The binder covered a surface of a YCII-related domain-containing protein where helices met strands and loops. Glutamates were plentiful there, alongside methionines and aromatic side chains.

Target sequence: MEYMILIYADEARYEAMEEGQMASLMAEFAGYTQALEAAGVLRGGGELAPVGSATSVRVRNGKPVVTDGPFAETKEQLGGYYLLACANLDEALVWAGRCPVASLGTIEVRPVTA

The binder was a nanobody with this starting sequence: DVQLVESGGGSVQAGGSLRLSCAASGKTSGIFRMGWFRQAPGKEREGVAAGRRKSGKTYYADSVKGRFTVSLDNAENTVYLQMNSLKPEDTALYYCAASLRKLSPALDPNGMNYWGQGTQVTVSS

The two are predicted to dock like this:
């Protein structure tokens, strides 16, 4: 089954990181991605721009409503994702726990049903 | 998207000063970092100075530390480069750049998403 790995963190933490901390986190993500590839589970992934770059769209009474920013204000913002093909949820949770951001933010695991 | 417009380039004698400005327009609220890069003839583009938009943390190439100062004016969506004690080796085309990437080295040109057209700085001996 495919699982979304949704990576949440407070963007203020990235703003506060020293350059060495940033470099270490980048290396951890490179290693994590390589491990996913080597295990044959990686189907996709990406880093998202800061939440201030988001645009939200609704359609109400046949009319599009477009607003700057995310549709919800949150303590931790979606900053990236992976799409994994795992045998079960337990395998997906093992990978989620190994995500570099798991120790400073939150990883949401969601099955893809279609 | 984001548009970047540089100004303030020109010619100056060694030991002189110049101040570059770069105004950002468009969807600027997602910018994480802004900075300055330069390219001399026959050389690769190199990072000069950059700053994080919200925290104001700044980063400098070793060759410019103590001589150049980067600053950001978030109210005007503008980044500045104050260049003091200019040397002939500072002669280059200077580019403003902006990054949406949280996980990128501050002075890596490959981490930048938007570029200005550049402004020439010439330092004569």
């Amino acid at each position: 089954m495919e699982y979304m790995i949704l990576i949440y963190a407070d963007e203020a933490r990235y703003e506060a990181m020293e350059e060495g901390q940033m470099a270490s986190l980048m290396a951890e993500f490179a290693g994590y991605t390589q491990a996913l590839e080597a295990a044959g589970v990686l189907r996709g992934g990406g880093e998202l721009a800061p939440v201030g770059s988001a645009t939200s769209v609704r359609v109400r009474n046949g009319k599009p409503v477009v607003t700057d920013g995310p549709f919800a204000e949150t303590k931790e913002q979606l900053g990236g994702y992976y799409l994994l093909a795992c045998a079960n949820l337990d395998e997906a949770l093992v990978w989620a726990g190994r995500c570099p951001v798991a120790s400073l933010g939150t990883i949401e695991v969601r099955p893809v049903t279609a | 998207d984001v548009q970047l417009v540089e100004s303030g380039g020109g010619s100056v004698q060694a030991g002189g000063s110049l101040r570059l400005s770069c105004a950002a327009s468009g969807k600027t609220s997602g910018i994480f970092r802004m900075g300055w890069f330069r390219q001399a003839p026959g050389k690769e583009r190199e990072g000069v100075a950059a700053g994080r938009r919200k925290s104001g943390k700044t980063y400098y190439a070793d060759s410019v530390k103590g001589r150049f100062t980067v600053s950001l004016d978030n109210a005007e969506n503008t980044v500045y480069l104050q260049m003091n004690s200019l040397k002939p080796e500072d002669t280059a085309l200077y580019y403003c750049a902006a990054s949406l990437r949280k996980l990128s080295p501050a002075l890596d040109p490959n981490g930048m998403n938007y570029w200005g057209q550049g402004t020439q700085v010439t330092v004569s001996s």

Residues are numbered sequentially along each chain, without an antibody numbering scheme. Every edit was made in the binder, and each candidate was compared with the parent sequence, the best design up to that point. Nothing was tested at the bench, so all structures and binding effects are computed predictions.

## Candidate 1: R33E

R33, in CDR1, only grazed target M22. Replacing it with glutamate caused a large decrease in predicted affinity, and the complex could no longer be modelled with confidence. The new negative charge was probably repelled by the acidic surface.

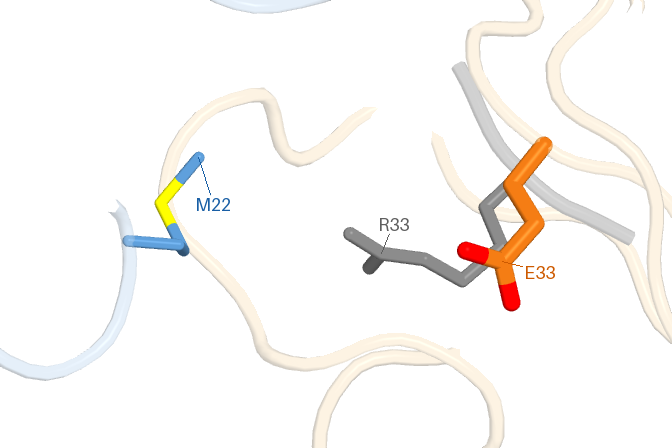
R33E beside target M22, with the old side chain in gray, the new one in orange and target residues in blue. These views use one predicted model apiece and draw its polar contacts as dashes; only those that persist from model to model count as bonds in the text.

## Candidate 2: G30S

G30, also in CDR1, lay at the fringe of target P50, G52 and S53. Predicted affinity decreased with serine. S30 packed against target S53, so the contacts left the loss unexplained; the loop may have needed glycine's backbone freedom.

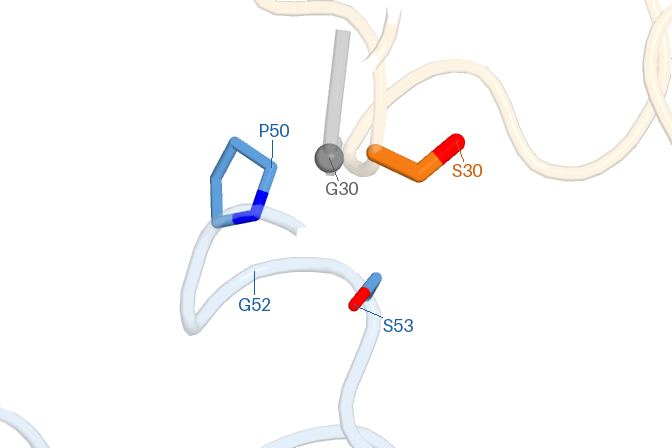
G30S near target P50, G52 and S53.

## Candidate 3: L100W

L100, in CDR3, rested on target A49. Tryptophan brought a decrease in predicted affinity, although it reached both A49 and S53 of the target. Its double ring may have fitted this patch poorly.

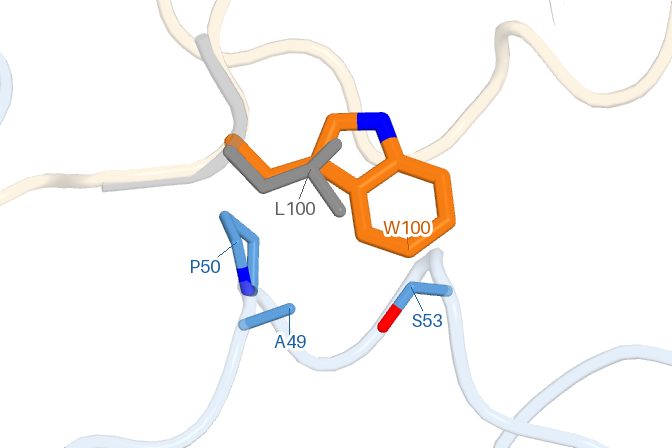
L100W with target A49, P50 and S53.

## Candidate 4: R33K

This edit substituted lysine for the arginine that brushed target M22. Predicted affinity was essentially unchanged, and the parent sequence was retained. K33 made no lasting contact, while binder F32 picked up target P50. Set beside R33E, this suggested that charge mattered more than shape here.

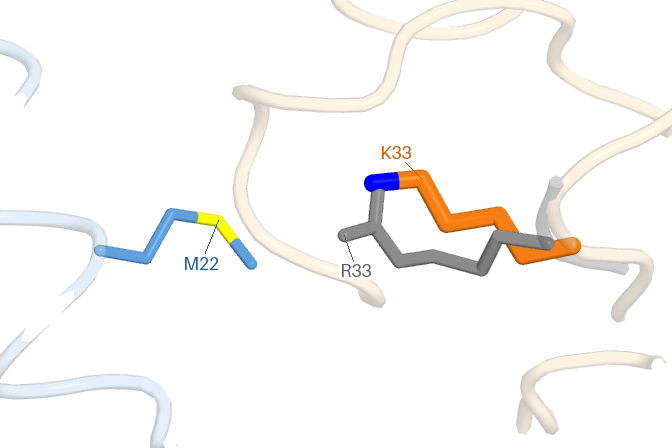
R33K near target M22.

## Candidate 5: R101Y

R101, in CDR3, made only glancing contact with target E47. The tyrosine candidate showed a decrease in predicted affinity. Y101 was equally marginal, and binder F32 gained target P50, so packing offered no explanation. Losing a positive charge near E47 was a plausible cause.

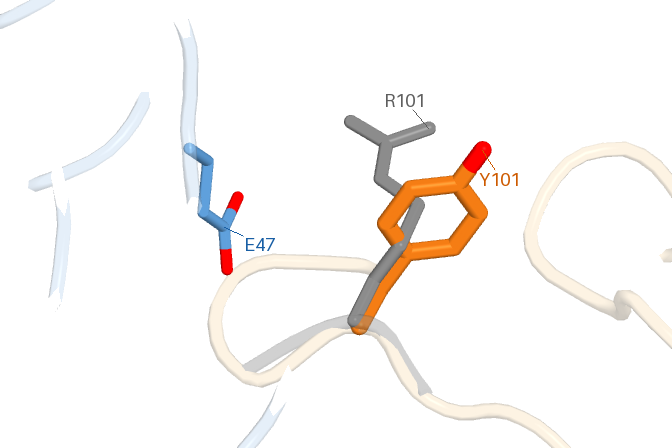
R101Y beside target E47.

## Candidate 6: K102F

K102, in CDR3, packed against target Y14, hydrogen-bonded through its backbone to target E47, and bonded to the backbone of target L48. Phenylalanine increased predicted affinity, and the edit entered the parent sequence.

F102 gave up those bonds but lay against target E11, Y14 and P50. Elsewhere, binder R33 formed a salt bridge with target E19, while binder F32, R52 and S55 lost contacts around target Y14 and E15. Burying a ring between tyrosine and proline probably outweighed the losses.

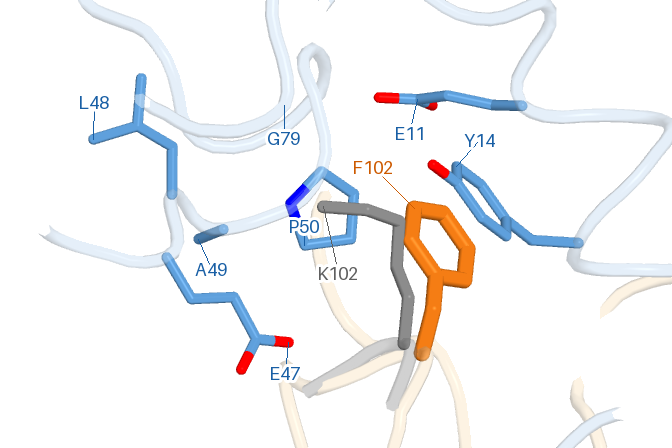
K102F among target E11, Y14, E47, L48 and P50.

## Candidate 7: R53V

R53, in CDR2, had no persistent contact with the target. With valine, predicted affinity stayed about level, and the edit was not kept. V53 also stayed clear of the target, which likely explained the tolerance.

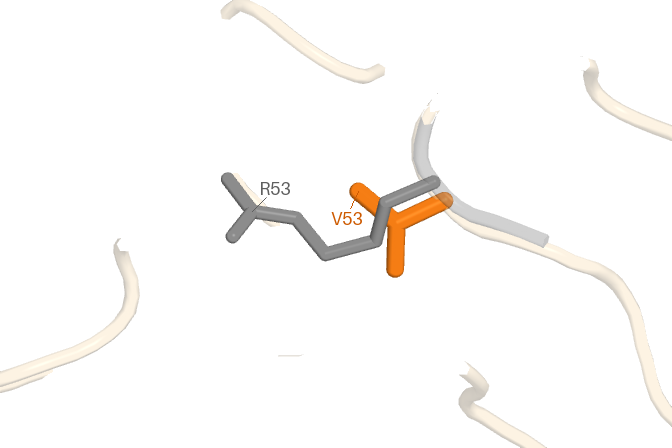
R53V, with no target residue close enough to draw.

## Candidate 8: P105L

P105, in CDR3, touched target M26. Predicted affinity increased with leucine, which was carried forward. L105 spread across target E19, M22, A23 and M26. Its branched side chain apparently covered this largely nonpolar helix face better than proline, despite losses elsewhere that included the salt bridge from binder R52 to target E19.

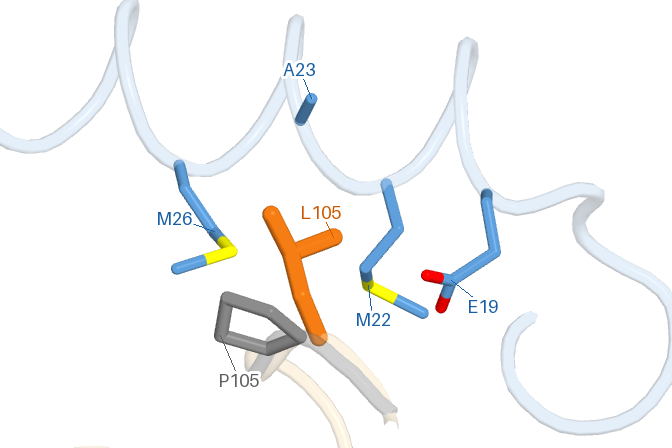
P105L against target E19, M22, A23 and M26.

## Candidate 9: F102R/L103M/L105Y

Three CDR3 residues changed together. F102 had contacted target E11, Y14, E15 and P50; L103, target Y14, M22, L25, F29 and E47; and L105, target E19, M22, A23 and M26. Predicted affinity decreased sharply.

R102 formed a salt bridge with target E11 and restored the bonds to E47 and L48. However, M103 traded target Y14 for M26, Y105 missed target M22, and binder R33 lost its salt bridge. Polar gains may have failed to repay poorer hydrophobic fit, though no single edit could be blamed.

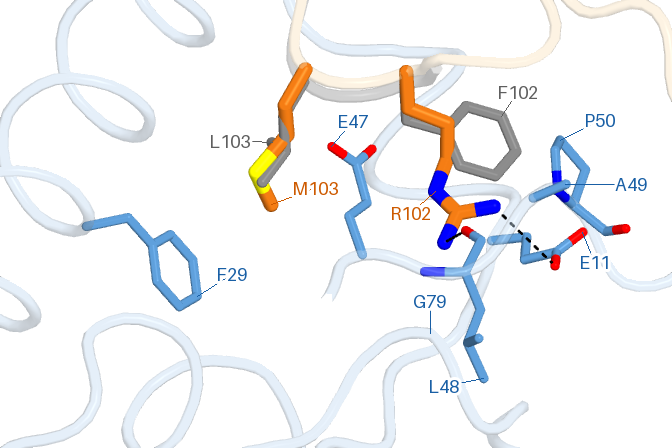
F102R/L103M with target E11, F29, E47, L48 and P50.

## Candidate 10: S29T/R53V/L100F

Binder S29 hydrogen-bonded to the backbone of target G52, binder R53 had no stable partner, and L100 sat on target A49. Together, the edits increased predicted affinity, and all three joined the parent sequence.

T29 packed on target G52, V53 remained free, and F100 covered target A49, P50 and S53. Binder R52 regained its salt bridge to target E19. Phenylalanine may have suited the patch by reaching P50, which tryptophan had not, but its contribution was not isolated.

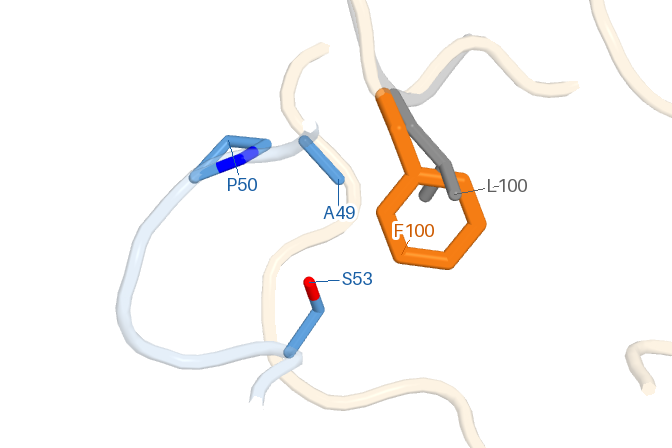
L100F over target A49, P50 and S53.

## Candidate 11: L105F

L105 now touched target E19, A23 and M26. Exchanging it for phenylalanine decreased predicted affinity. F105 kept A23 and M26 but lost E19, and the salt bridges from binder R33 and R52 to that glutamate disappeared. The rigid ring may have disturbed the arrangement around E19.

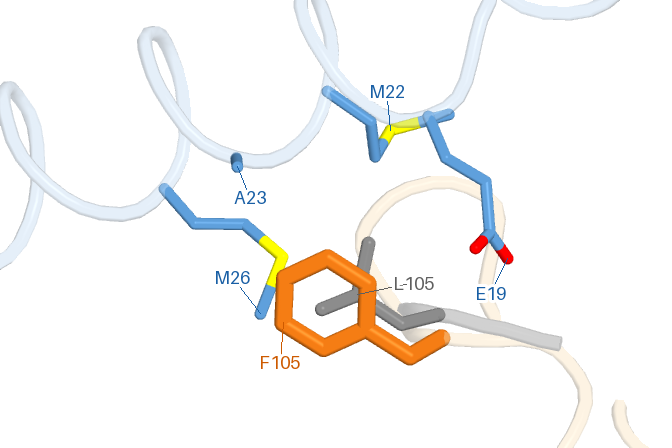
L105F beside target E19, M22, A23 and M26.

## Candidate 12: R52Y/L103V/L105W

Binder R52 bonded to the backbone of target E15 and M17 and paired with target E19. L103 contacted target M22, L25, F29 and E47, while L105 lay on target E19, A23 and M26. A steep decrease in predicted affinity followed these edits.

Y52 merely packed on target E15. V103 gained target Y14 and M26 but lost E47, and W105 shifted to target E18 and E19. Binder R33 also lost its salt bridge. Dismantling the polar network around E19 probably contributed, although the edits' effects could not be separated.

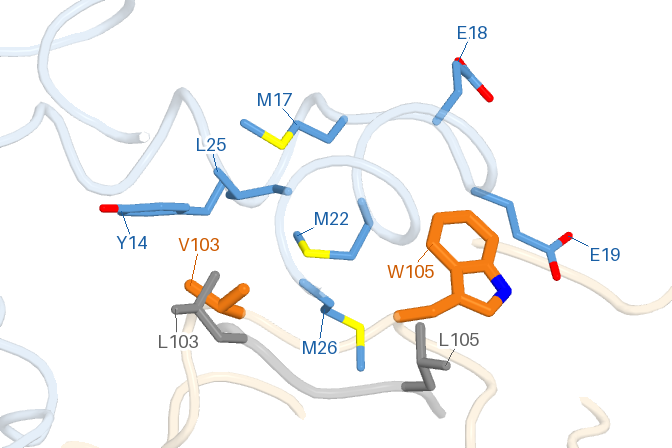
L103V/L105W with target Y14, E18, E19, M22, L25 and M26.

## Candidate 13: G30A/F32R/F100Y

G30 skirted target P50, G52 and S53, F32 leaned on target E15, and F100 covered target A49, P50 and S53. Predicted affinity decreased greatly.

A30 touched target S53, which Y100 no longer reached, and R32 lay on target P50 without forming a salt bridge. Replacing glycine may have been costly, as with G30S, but either other edit could have contributed.

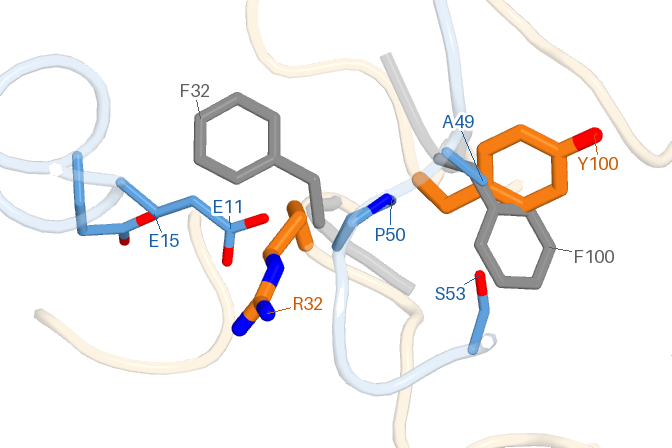
F32R/F100Y near target E11, E15, A49, P50 and S53.

## Candidate 14: R101Y

In the current parent sequence, R101 packed against target E47 and formed a salt bridge with it. This time, tyrosine produced a large decrease in predicted affinity. Y101 hardly reached E47, and binder R52 lost its salt bridge to target E19. The edit probably cost more than before because it now removed an established ion pair.

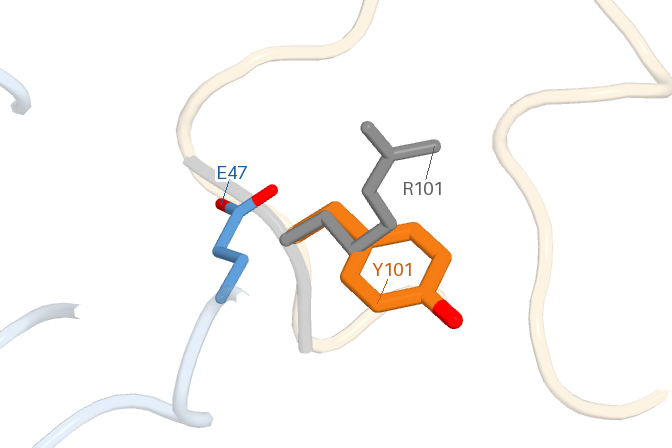
R101Y next to target E47.

## Candidate 15: K27W/T29S/R101H

Binder K27 formed a salt bridge with target D68, T29 rested on target G52, and R101 paired with target E47. For this combination, predicted affinity decreased markedly.

S29 recovered the hydrogen bond to the backbone of target G52, but W27 only brushed target T55, and H101 scarcely met E47. The lost salt bridges were the likely cause, in unknown proportions.

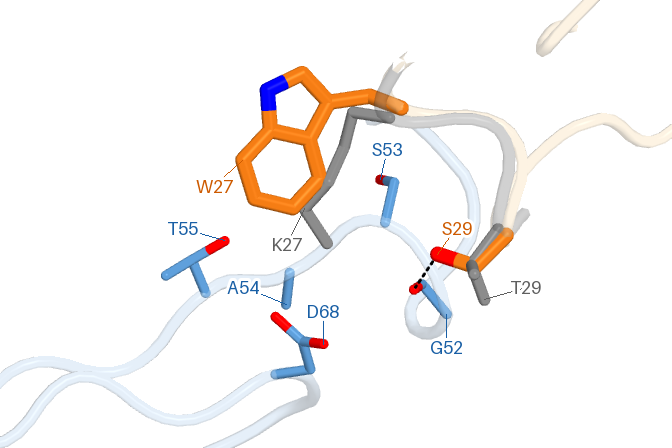
K27W/T29S near target G52, S53, A54, T55 and D68.

## Candidate 16: F100L/R101S/F102L

F100 lay across target A49, P50 and S53, R101 paired with target E47, and F102 contacted target E11, Y14, E15 and P50. The result was a large decrease in predicted affinity.

L100 retained only target A49, S101 offered E47 a hydrogen bond in place of the salt bridge, and L102 lost target E15 while gaining a backbone bond to E47. Smaller side chains and the missing charge may both have mattered.

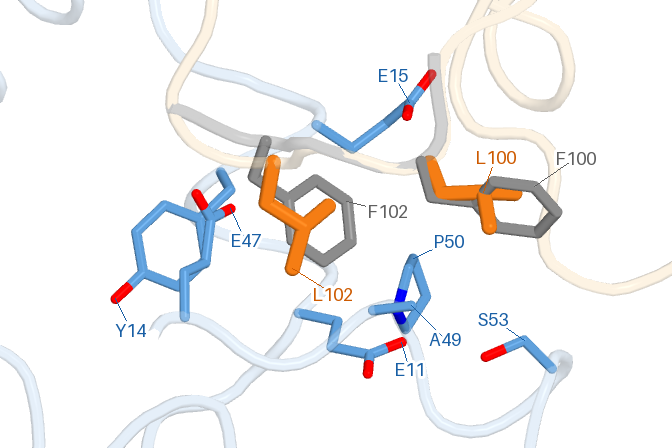
F100L/F102L with target E11, Y14, E15, E47, A49, P50 and S53.

## What the predictions favored

The best design was candidate 10, carrying S29T/R53V/L100F/K102F/P105L. Its interface was modelled with confidence, and its predicted affinity showed a large increase over the start.

Final sequence: DVQLVESGGGSVQAGGSLRLSCAASGKTTGIFRMGWFRQAPGKEREGVAAGRVKSGKTYYADSVKGRFTVSLDNAENTVYLQMNSLKPEDTALYYCAASFRFLSLALDPNGMNYWGQGTQVTVSS

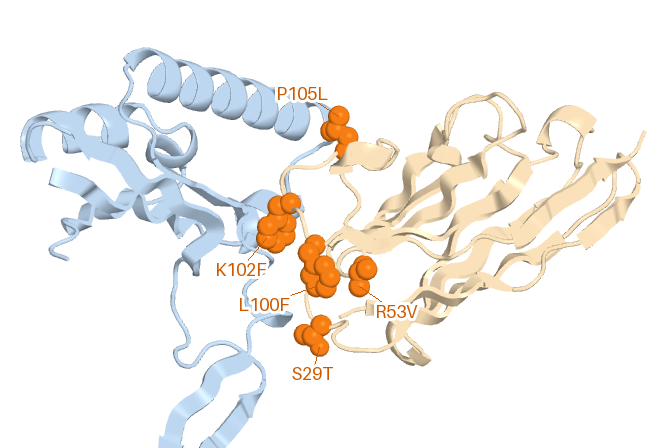
The final complex, with the target in pale blue, the binder in pale orange and side chains that differ from the start as orange spheres.

The predictions favored a hydrophobic CDR3 supported by positive charges. The clearest gains came from phenylalanine at binder position 102, against target Y14 and P50, and leucine at 105, against the helix bearing A23 and M26. Binder L103 covered target M22, L25 and F29, and F100 covered target A49, P50 and S53, although neither was tested alone.

Around this core, binder R101 paired with target E47, R33 and R52 with target E19, and K27 with target D68. Single edits supported positive charge at 33 and 101; the evidence for 27 and 52 came only from combinations.

The predictions argued against glutamate at binder position 33, replacing G30 or R101, tryptophan at 100 and aromatic rings at 105. Added bulk appeared useful only where it fitted the surface and left the salt bridges largely in place.